Client: The site I want to cover has an aspartate on a strand, with a serine and a threonine in the loop just beyond it. The target is a head decoration protein from Bacillota: MPAYESVPYDNLIAGMVQPIVTQSIIIEPATGAVFTRGTVMARTGFATDGTWICTIVDSAAAGAAQKVPVAVLADEIVDASTVQQRATVYTQGEFNREALIFGGTDTIANHEAALNNAKIYTKRVVN

My starting design is a three-helix minibinder: STFERELENVLRYARRLRGRASRRLRRFVARKARRYEQLLRDGDTSADTLAAVRIFRAMAEVLQ

Co-folded model of the target and the binder:
Amino acid sequence: MPAYESVPYDNLIAGMVQPIVTQSIIIEPATGAVFTRGTVMARTGFATDGTWICTIVDSAAAGAAQKVPVAVLADEIVDASTVQQRATVYTQGEFNREALIFGGTDTIANHEAALNNAKIYTKRVVN
Amino acid sequence: STFERELENVLRYARRLRGRASRRLRRFVARKARRYEQLLRDGDTSADTLAAVRIFRAMAEVLQ
Repeated sequence: MPAYESVPYDNLIAGMVQPIVTQSIIIEPATGAVFTRGTVMARTGFATDGTWICTIVDSAAAGAAQKVPVAVLADEIVDASTVQQRATVYTQGEFNREALIFGGTDTIANHEAALNNAKIYTKRVVN
Repeated sequence: STFERELENVLRYARRLRGRASRRLRRFVARKARRYEQLLRDGDTSADTLAAVRIFRAMAEVLQ
């Protein structure tokens, strides 16, 4: 059986050599805050209990924190357009670079080095 | 706009999944399509509503 068939239900996860690490985050309400699995997230703050407050990474954002990738959204869909949402993200693992979603007009080229520094490894899925 | 751009990201995700999309995603898309079409019928012709109607229709078609 080809290796890619052993991971048929998760086009985002590209490998299992590196540990997959998850945590909860908060996404604050904002117009257009509808995110899907594979969205690369930046941490823009912390809740009072230390939970990360995140939004989509965007190298053109006004704030420096939003330019720095820290996680990849694990939930299939999160609609924080009107109300605060909690979500699950991956903070470490090996991901299909073609499944990653970035803000603005960003591509993997904008973020690849920073993702690697954060233990978020990007791979091409071949075959 | 930021709103339209984020919805286009959701459409890109839906296109990648196509027939593999979950019931949860299909229901989300169907619900939003109905909501924005109703806003349009109620007279909301703002750019964001027009974009949402267009994009959620495209998503619903891709996810059939």

Consultant: That aspartate is target D79, which forms a salt bridge with binder K32. Nearby, binder F28 rests against target V34, I77 and D79, while the binder's first helix runs across target G32, T36, E76 and I101. However reasonable they sound, the structures and binding effects here are all computed, and none is measured.

Client: What does K32R do in the first round?

Consultant: Predicted binding is essentially unchanged. Arginine in the binder's second helix makes the same salt bridge to target D79 as lysine, so either positive side chain seems to serve. The starting sequence remains the working design.

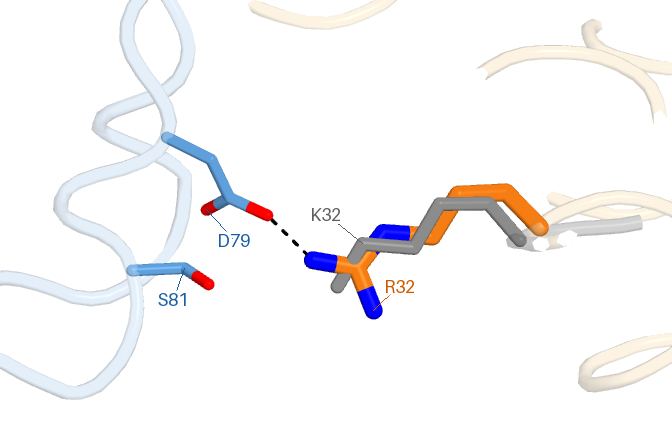
K32R beside target D79 and S81, with the old side chain gray, the new one orange and target residues blue. Each close-up shows one of several predicted models, with close polar atoms joined by dashes; some don't hold up in repeat predictions, and the text doesn't count them.

Client: How about L17H+D42A?

Consultant: Predicted binding is stronger, and this becomes the working design. Binder L17, in the first helix, only grazed target E76, and histidine has no lasting contact. Position 42 has none before or after. Elsewhere, binder Y13 and the backbone of S22 gain hydrogen bonds to target E76, and binder R24 meets target I77, while binder R16 leaves target A99. The benefit looks indirect, and I can't assign it to either edit.

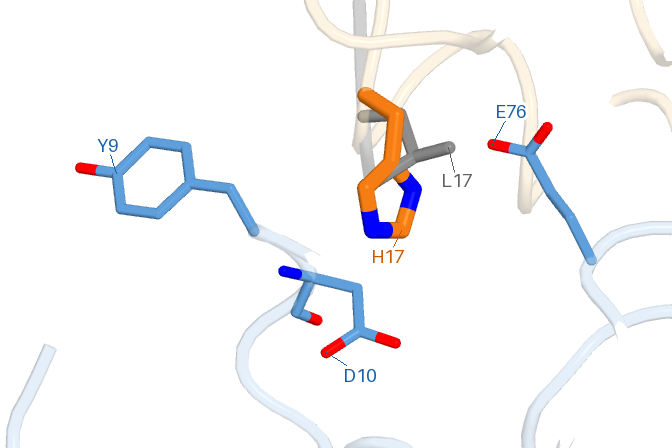
L17H with target Y9, D10 and E76.

Client: And F3V+R5Y, near the start of the first helix?

Consultant: That pair is expected to hurt badly, and the binder no longer has a reliable placement. Binder F3 lay against target T31 and G32, and R5 against target G104. Valine may cover too little surface, or tyrosine may fit poorly by the glycine loop. Neither is kept.

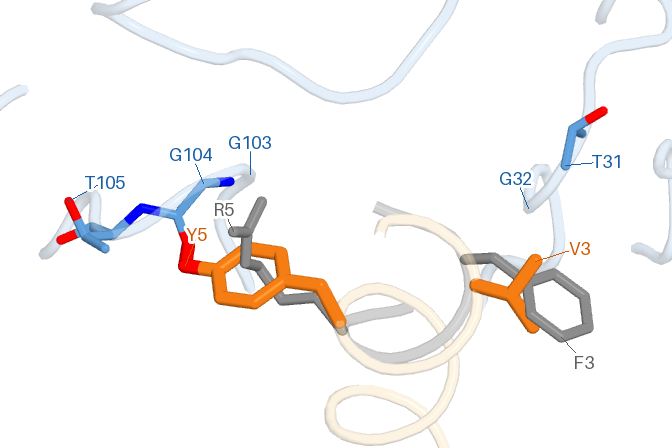
F3V+R5Y near target T31, G32, G103, G104 and T105.

Client: What comes of E6K+F56Y?

Consultant: Predicted binding is much stronger, making this the working design. Binder K6 keeps the glutamate's contact with target G32 and adds a hydrogen bond to the backbone of T31. In the third helix, F56 had no settled contact, whereas Y56 lies against target V34 and D79 and hydrogen bonds to D79.

The pose also shifts. Binder N9 bonds to the backbone of target F102, and binder Y36 to D79, against which K32 now rests. Binder S22 loses its bonds to target E76, and R24 leaves I77. Both new side chains offer hydrogen bond donors to a site rich in oxygen atoms, so both may contribute.

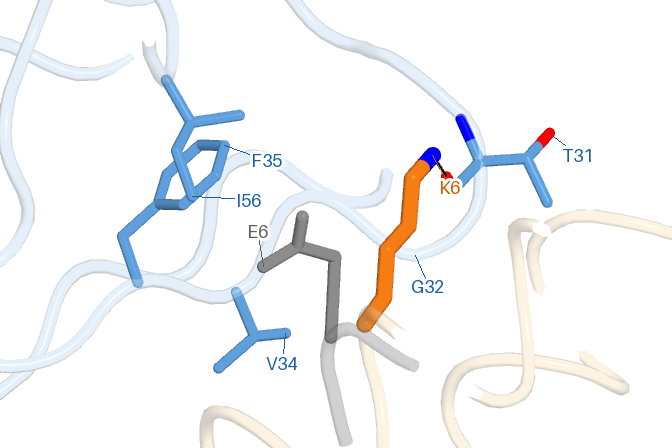
E6K among target T31, G32, V34, F35 and I56.

Client: Where does Y13R+L25N leave us?

Consultant: Far inferior by the score, with the docking uncertain. Binder Y13, in the first helix, lay across target T36, R37 and E76 and hydrogen bonded to E76. L25, in the second, covered target E76 and I77. Arginine could be repelled by target R37, and asparagine offers I77 little nonpolar surface. We keep the working design.

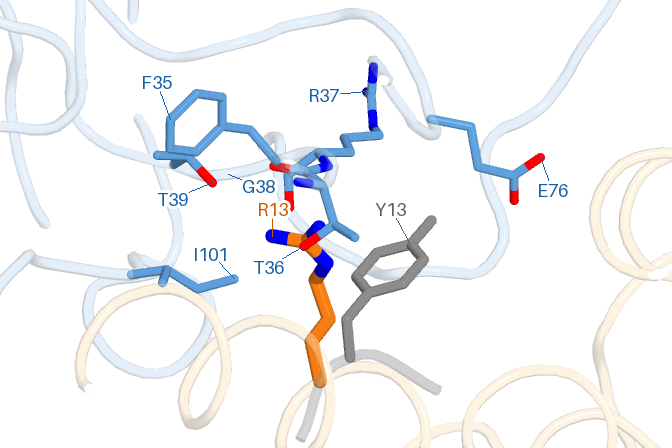
Y13R, overlaid on the earlier pose, with target F35, T36, R37, G38, T39, E76 and I101.

Client: What about Y13F alone?

Consultant: Predicted binding is much weaker, and no dependable pose emerges, so tyrosine stays. Phenylalanine retains the ring but lacks the hydroxyl. That suggests the hydrogen bond to target E76 matters in this arrangement, beyond the surface the ring covers.

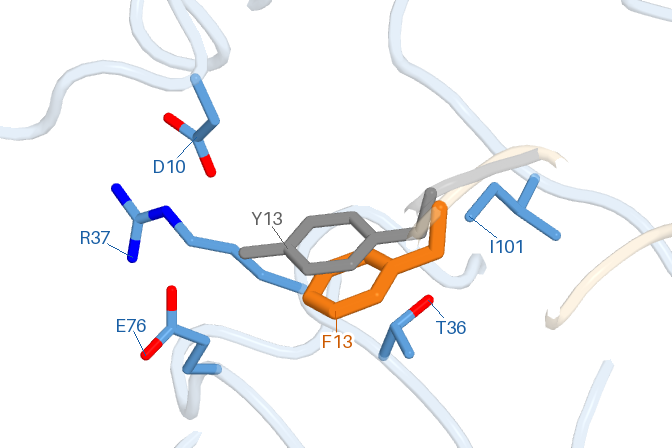
Y13F, placed on the earlier pose, with target D10, T36, R37, E76 and I101.

Client: In the third helix, what happens with A52V+I55V?

Consultant: They are expected to hurt greatly and are dropped, as the binder's position becomes unclear. Binder A52 just brushed target S81, while I55 sat against target G32 and V34. Shortening the isoleucine may leave a gap, and a branched valine at 52 may crowd its surroundings or strain the helix.

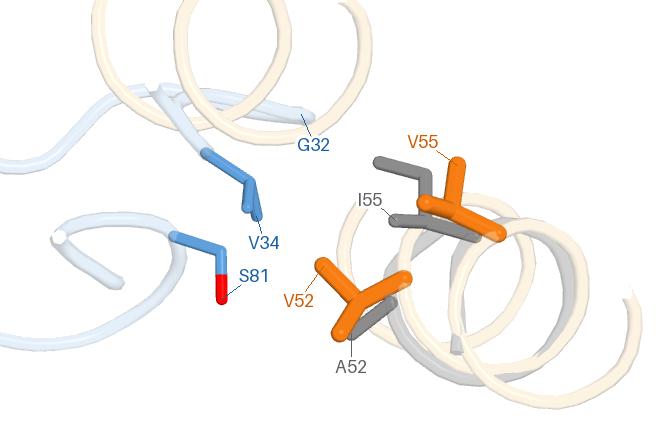
A52V+I55V, superimposed on the earlier pose, beside target G32, V34 and S81.

Client: And Y13W?

Consultant: By the score it is far inferior, with no trustworthy placement. Tryptophan can donate a hydrogen bond, but from a bulkier ring and in another direction. Taken with phenylalanine, this suggests that the patch at target T36, R37 and E76 favors both tyrosine's shape and its hydroxyl. Y13 stays.

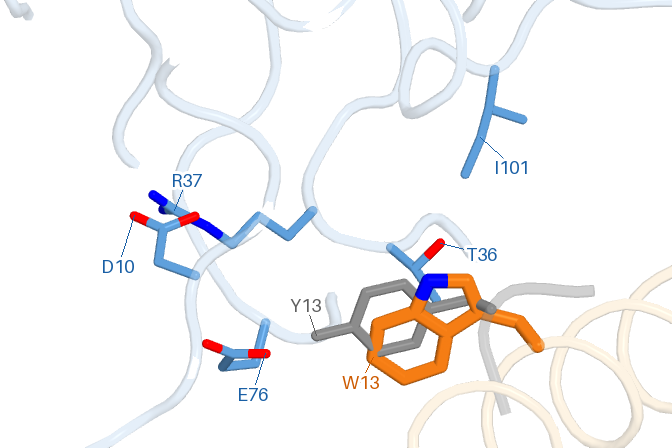
Y13W with target D10, T36, R37, E76 and I101.

Client: How does H17N+L25F compare?

Consultant: It is about level by the score, so the working design stands. Binder H17 touches target D10 in this design, and asparagine gives that up. F25 covers target E76 and I77 as leucine did. Binder S22 regains a hydrogen bond to E76, while Y36 loses one to target T82. Position 25 appears to accept a larger nonpolar side chain, at least in this pairing.

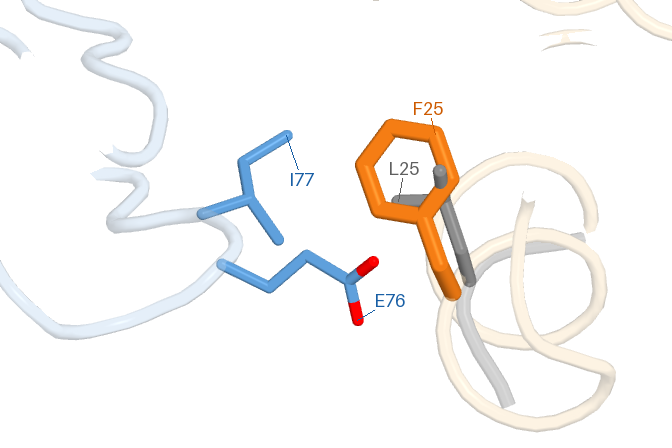
L25F against target E76 and I77.

Client: Next is F28L+A42D, in the second helix.

Consultant: Predicted binding is far weaker, without a well-defined complex, and both are set aside. Binder F28 rested on target I77, which leucine may cover less fully. Position 42 had no regular target contact, and aspartate was there at the start. That makes me suspect the lost ring, although the edits aren't separated.

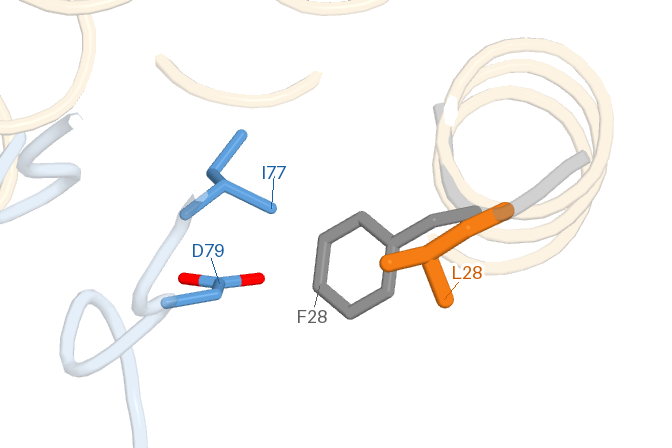
F28L, laid onto the earlier pose, near target I77 and D79.

Client: What is the effect of Y36A+A51K?

Consultant: It is expected to hurt severely, leaving the binding arrangement unresolved. Binder Y36, in the second helix, lay against target D79 and hydrogen bonded to D79, S81 and T82. Alanine cannot supply those bonds. Binder A51, in the third helix, only skimmed target T31 and G32, where lysine might not fit. Neither goes forward.

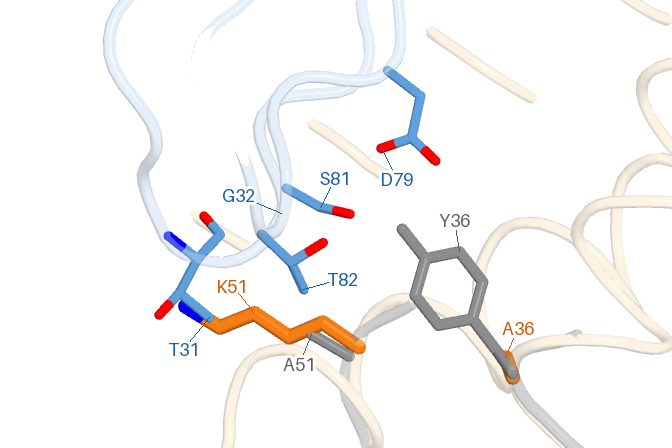
Y36A+A51K, overlaid on the earlier pose, with target T31, G32, D79, S81 and T82.

Client: And S22D+Y56M?

Consultant: The pair is far inferior by the score and yields no convincing pose, so we leave it. Binder S22 sits in a loop at the fringe of target E76, where aspartate would bring like charges together. Methionine at 56 might still reach target V34, but it cannot replace tyrosine's hydrogen bond to D79. Either could be responsible.

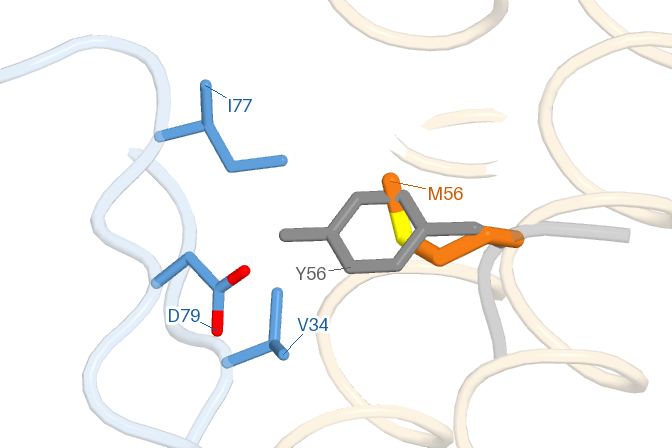
Y56M, placed on the earlier pose, beside target V34, I77 and D79.

Client: What do you make of N9Y+Y36S?

Consultant: Predicted binding is much weaker, and the placement is in doubt. Binder N9 touched target I101 and hydrogen bonded to the backbone of F102, a close fit that tyrosine may be too large for. Serine at 36 keeps a hydroxyl but probably cannot reach target D79, S81 and T82. The working design is unchanged.

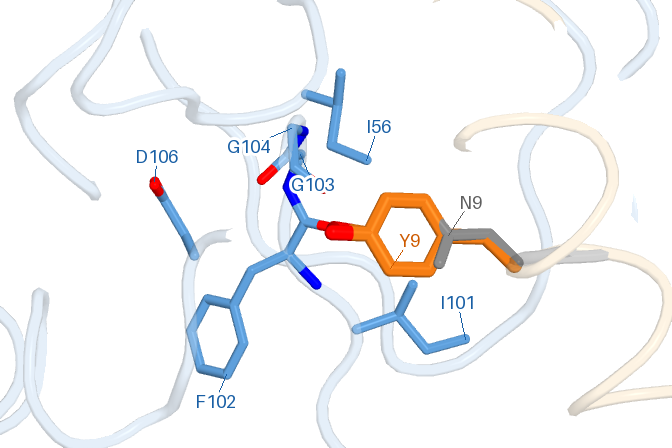
N9Y among target I56, I101, F102, G103, G104 and D106.

Client: How does L25I+D48E fare?

Consultant: It is expected to hurt a great deal, with no secure docking, and is not kept. Binder D48, in the third helix, touched and hydrogen bonded to target T31, and the longer glutamate may overshoot. Isoleucine branches closer to the backbone than leucine, which could spoil the fit at target E76 and I77. Even chemically similar replacements can disturb an interface.

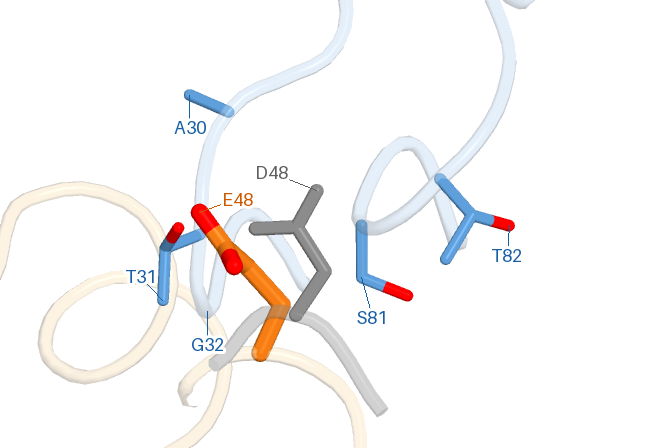
D48E, superimposed on the earlier pose, with target A30, T31, G32, S81 and T82.

Client: What about R16Y+A52P?

Consultant: This is far inferior by the score and is dropped too, though it still has a defined pose. Binder R16, in the first helix, hydrogen bonded to the backbone of target E98, whereas tyrosine touches target N11. P52 presses on target S81 more than alanine did, but proline tends to disrupt helices. Binder Y13 also loses its bond to target E76, L25 its contact with E76, and Y36 its packing against D79, suggesting a widespread loosening.

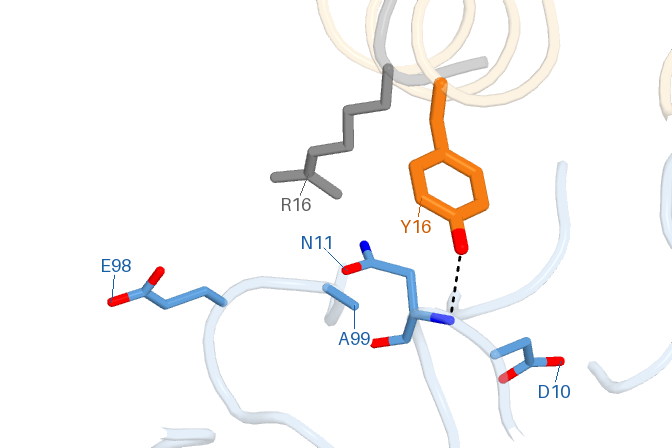
R16Y near target D10, N11, E98 and A99.

Client: And L25H+Y56D?

Consultant: Predicted binding is far weaker, with no clear bound position. Histidine is more polar than the leucine that covered target E76 and I77. Aspartate at binder 56 removes the ring from target V34 and puts a negative charge near D79, which probably repels it. We retain L25 and Y56.

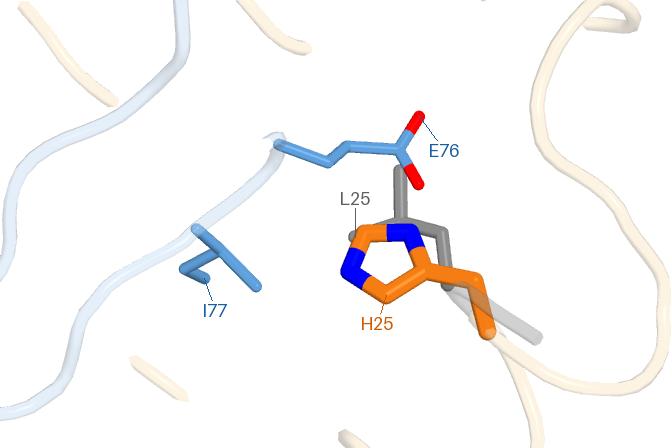
L25H, laid onto the earlier pose, beside target E76 and I77.

Client: What happens with L25I+Y36Q?

Consultant: The combination is expected to hurt heavily and is discarded, its pose again unreliable. Glutamine can hydrogen bond, but may not reproduce tyrosine's rigid reach to target D79, S81 and T82. Isoleucine at 25 may again sit poorly on target E76 and I77. Neither position is ever edited alone, so the blame stays unassigned.

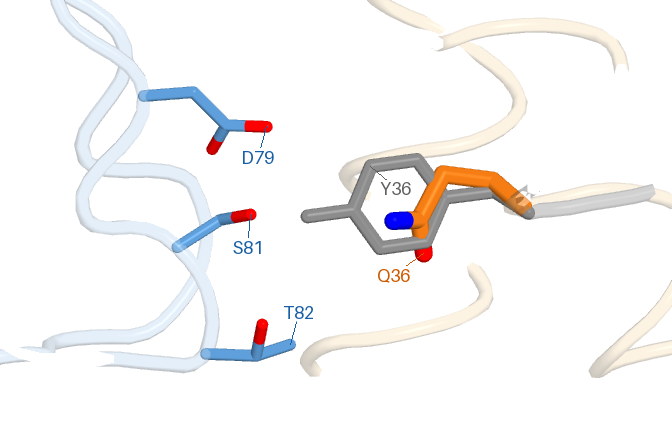
Y36Q, overlaid on the earlier pose, with target D79, S81 and T82.

Client: And R5E?

Consultant: Predicted binding is stronger, and it enters the working design. Binder R5 touched target G104 and T105, while glutamate touches only G104. Binder S1 gains hydrogen bonds to target D58 and the backbone of G104. Glutamate near the start of a helix often stabilizes it, which may help seat that end, but its own contact doesn't explain the gain.

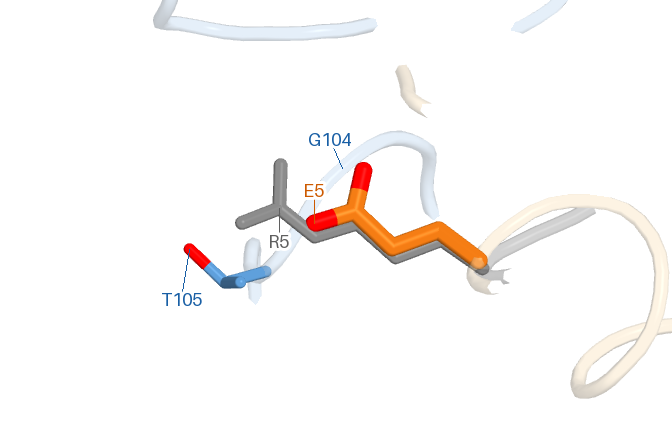
R5E beside target G104 and T105.

Client: Which design is best overall?

Consultant: The one carrying R5E+E6K+L17H+D42A+F56Y, which is far superior to the start by the score and has a confidently predicted interface: STFEEKLENVLRYARRHRGRASRRLRRFVARKARRYEQLLRAGDTSADTLAAVRIYRAMAEVLQ

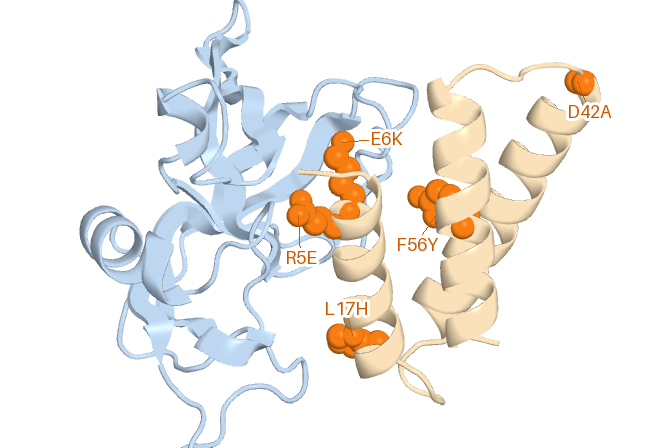
The final complex, with the target pale blue, the binder pale orange and side chains that differ from the start as orange spheres.

Client: So what does this target want from a binder?

Consultant: The predictions favor hydrogen bond donors around its acidic residues. The clearest case is binder Y13 at target E76, where neither phenylalanine nor tryptophan substitutes. Around target D79, they favor tyrosines at binder 36 and 56, with lysine or arginine at 32.

Between those polar anchors, they favor nonpolar cover for target V34 and I77, from binder V10, F28, I55, M59 and leucine or phenylalanine at 25. At the edges, binder K6 and D48 bond to target T31, N9 and R16 to the backbones of target F102 and E98, and S1 to target D58 and G104, with glutamate preferred to arginine at binder 5.

They argue against replacing those tyrosines, shrinking the nonpolar side chains or making them polar, placing acids next to target E76 or D79, and putting proline in the third helix. Apart from Y13, those cautions rest on paired edits, so they are less certain for any one position.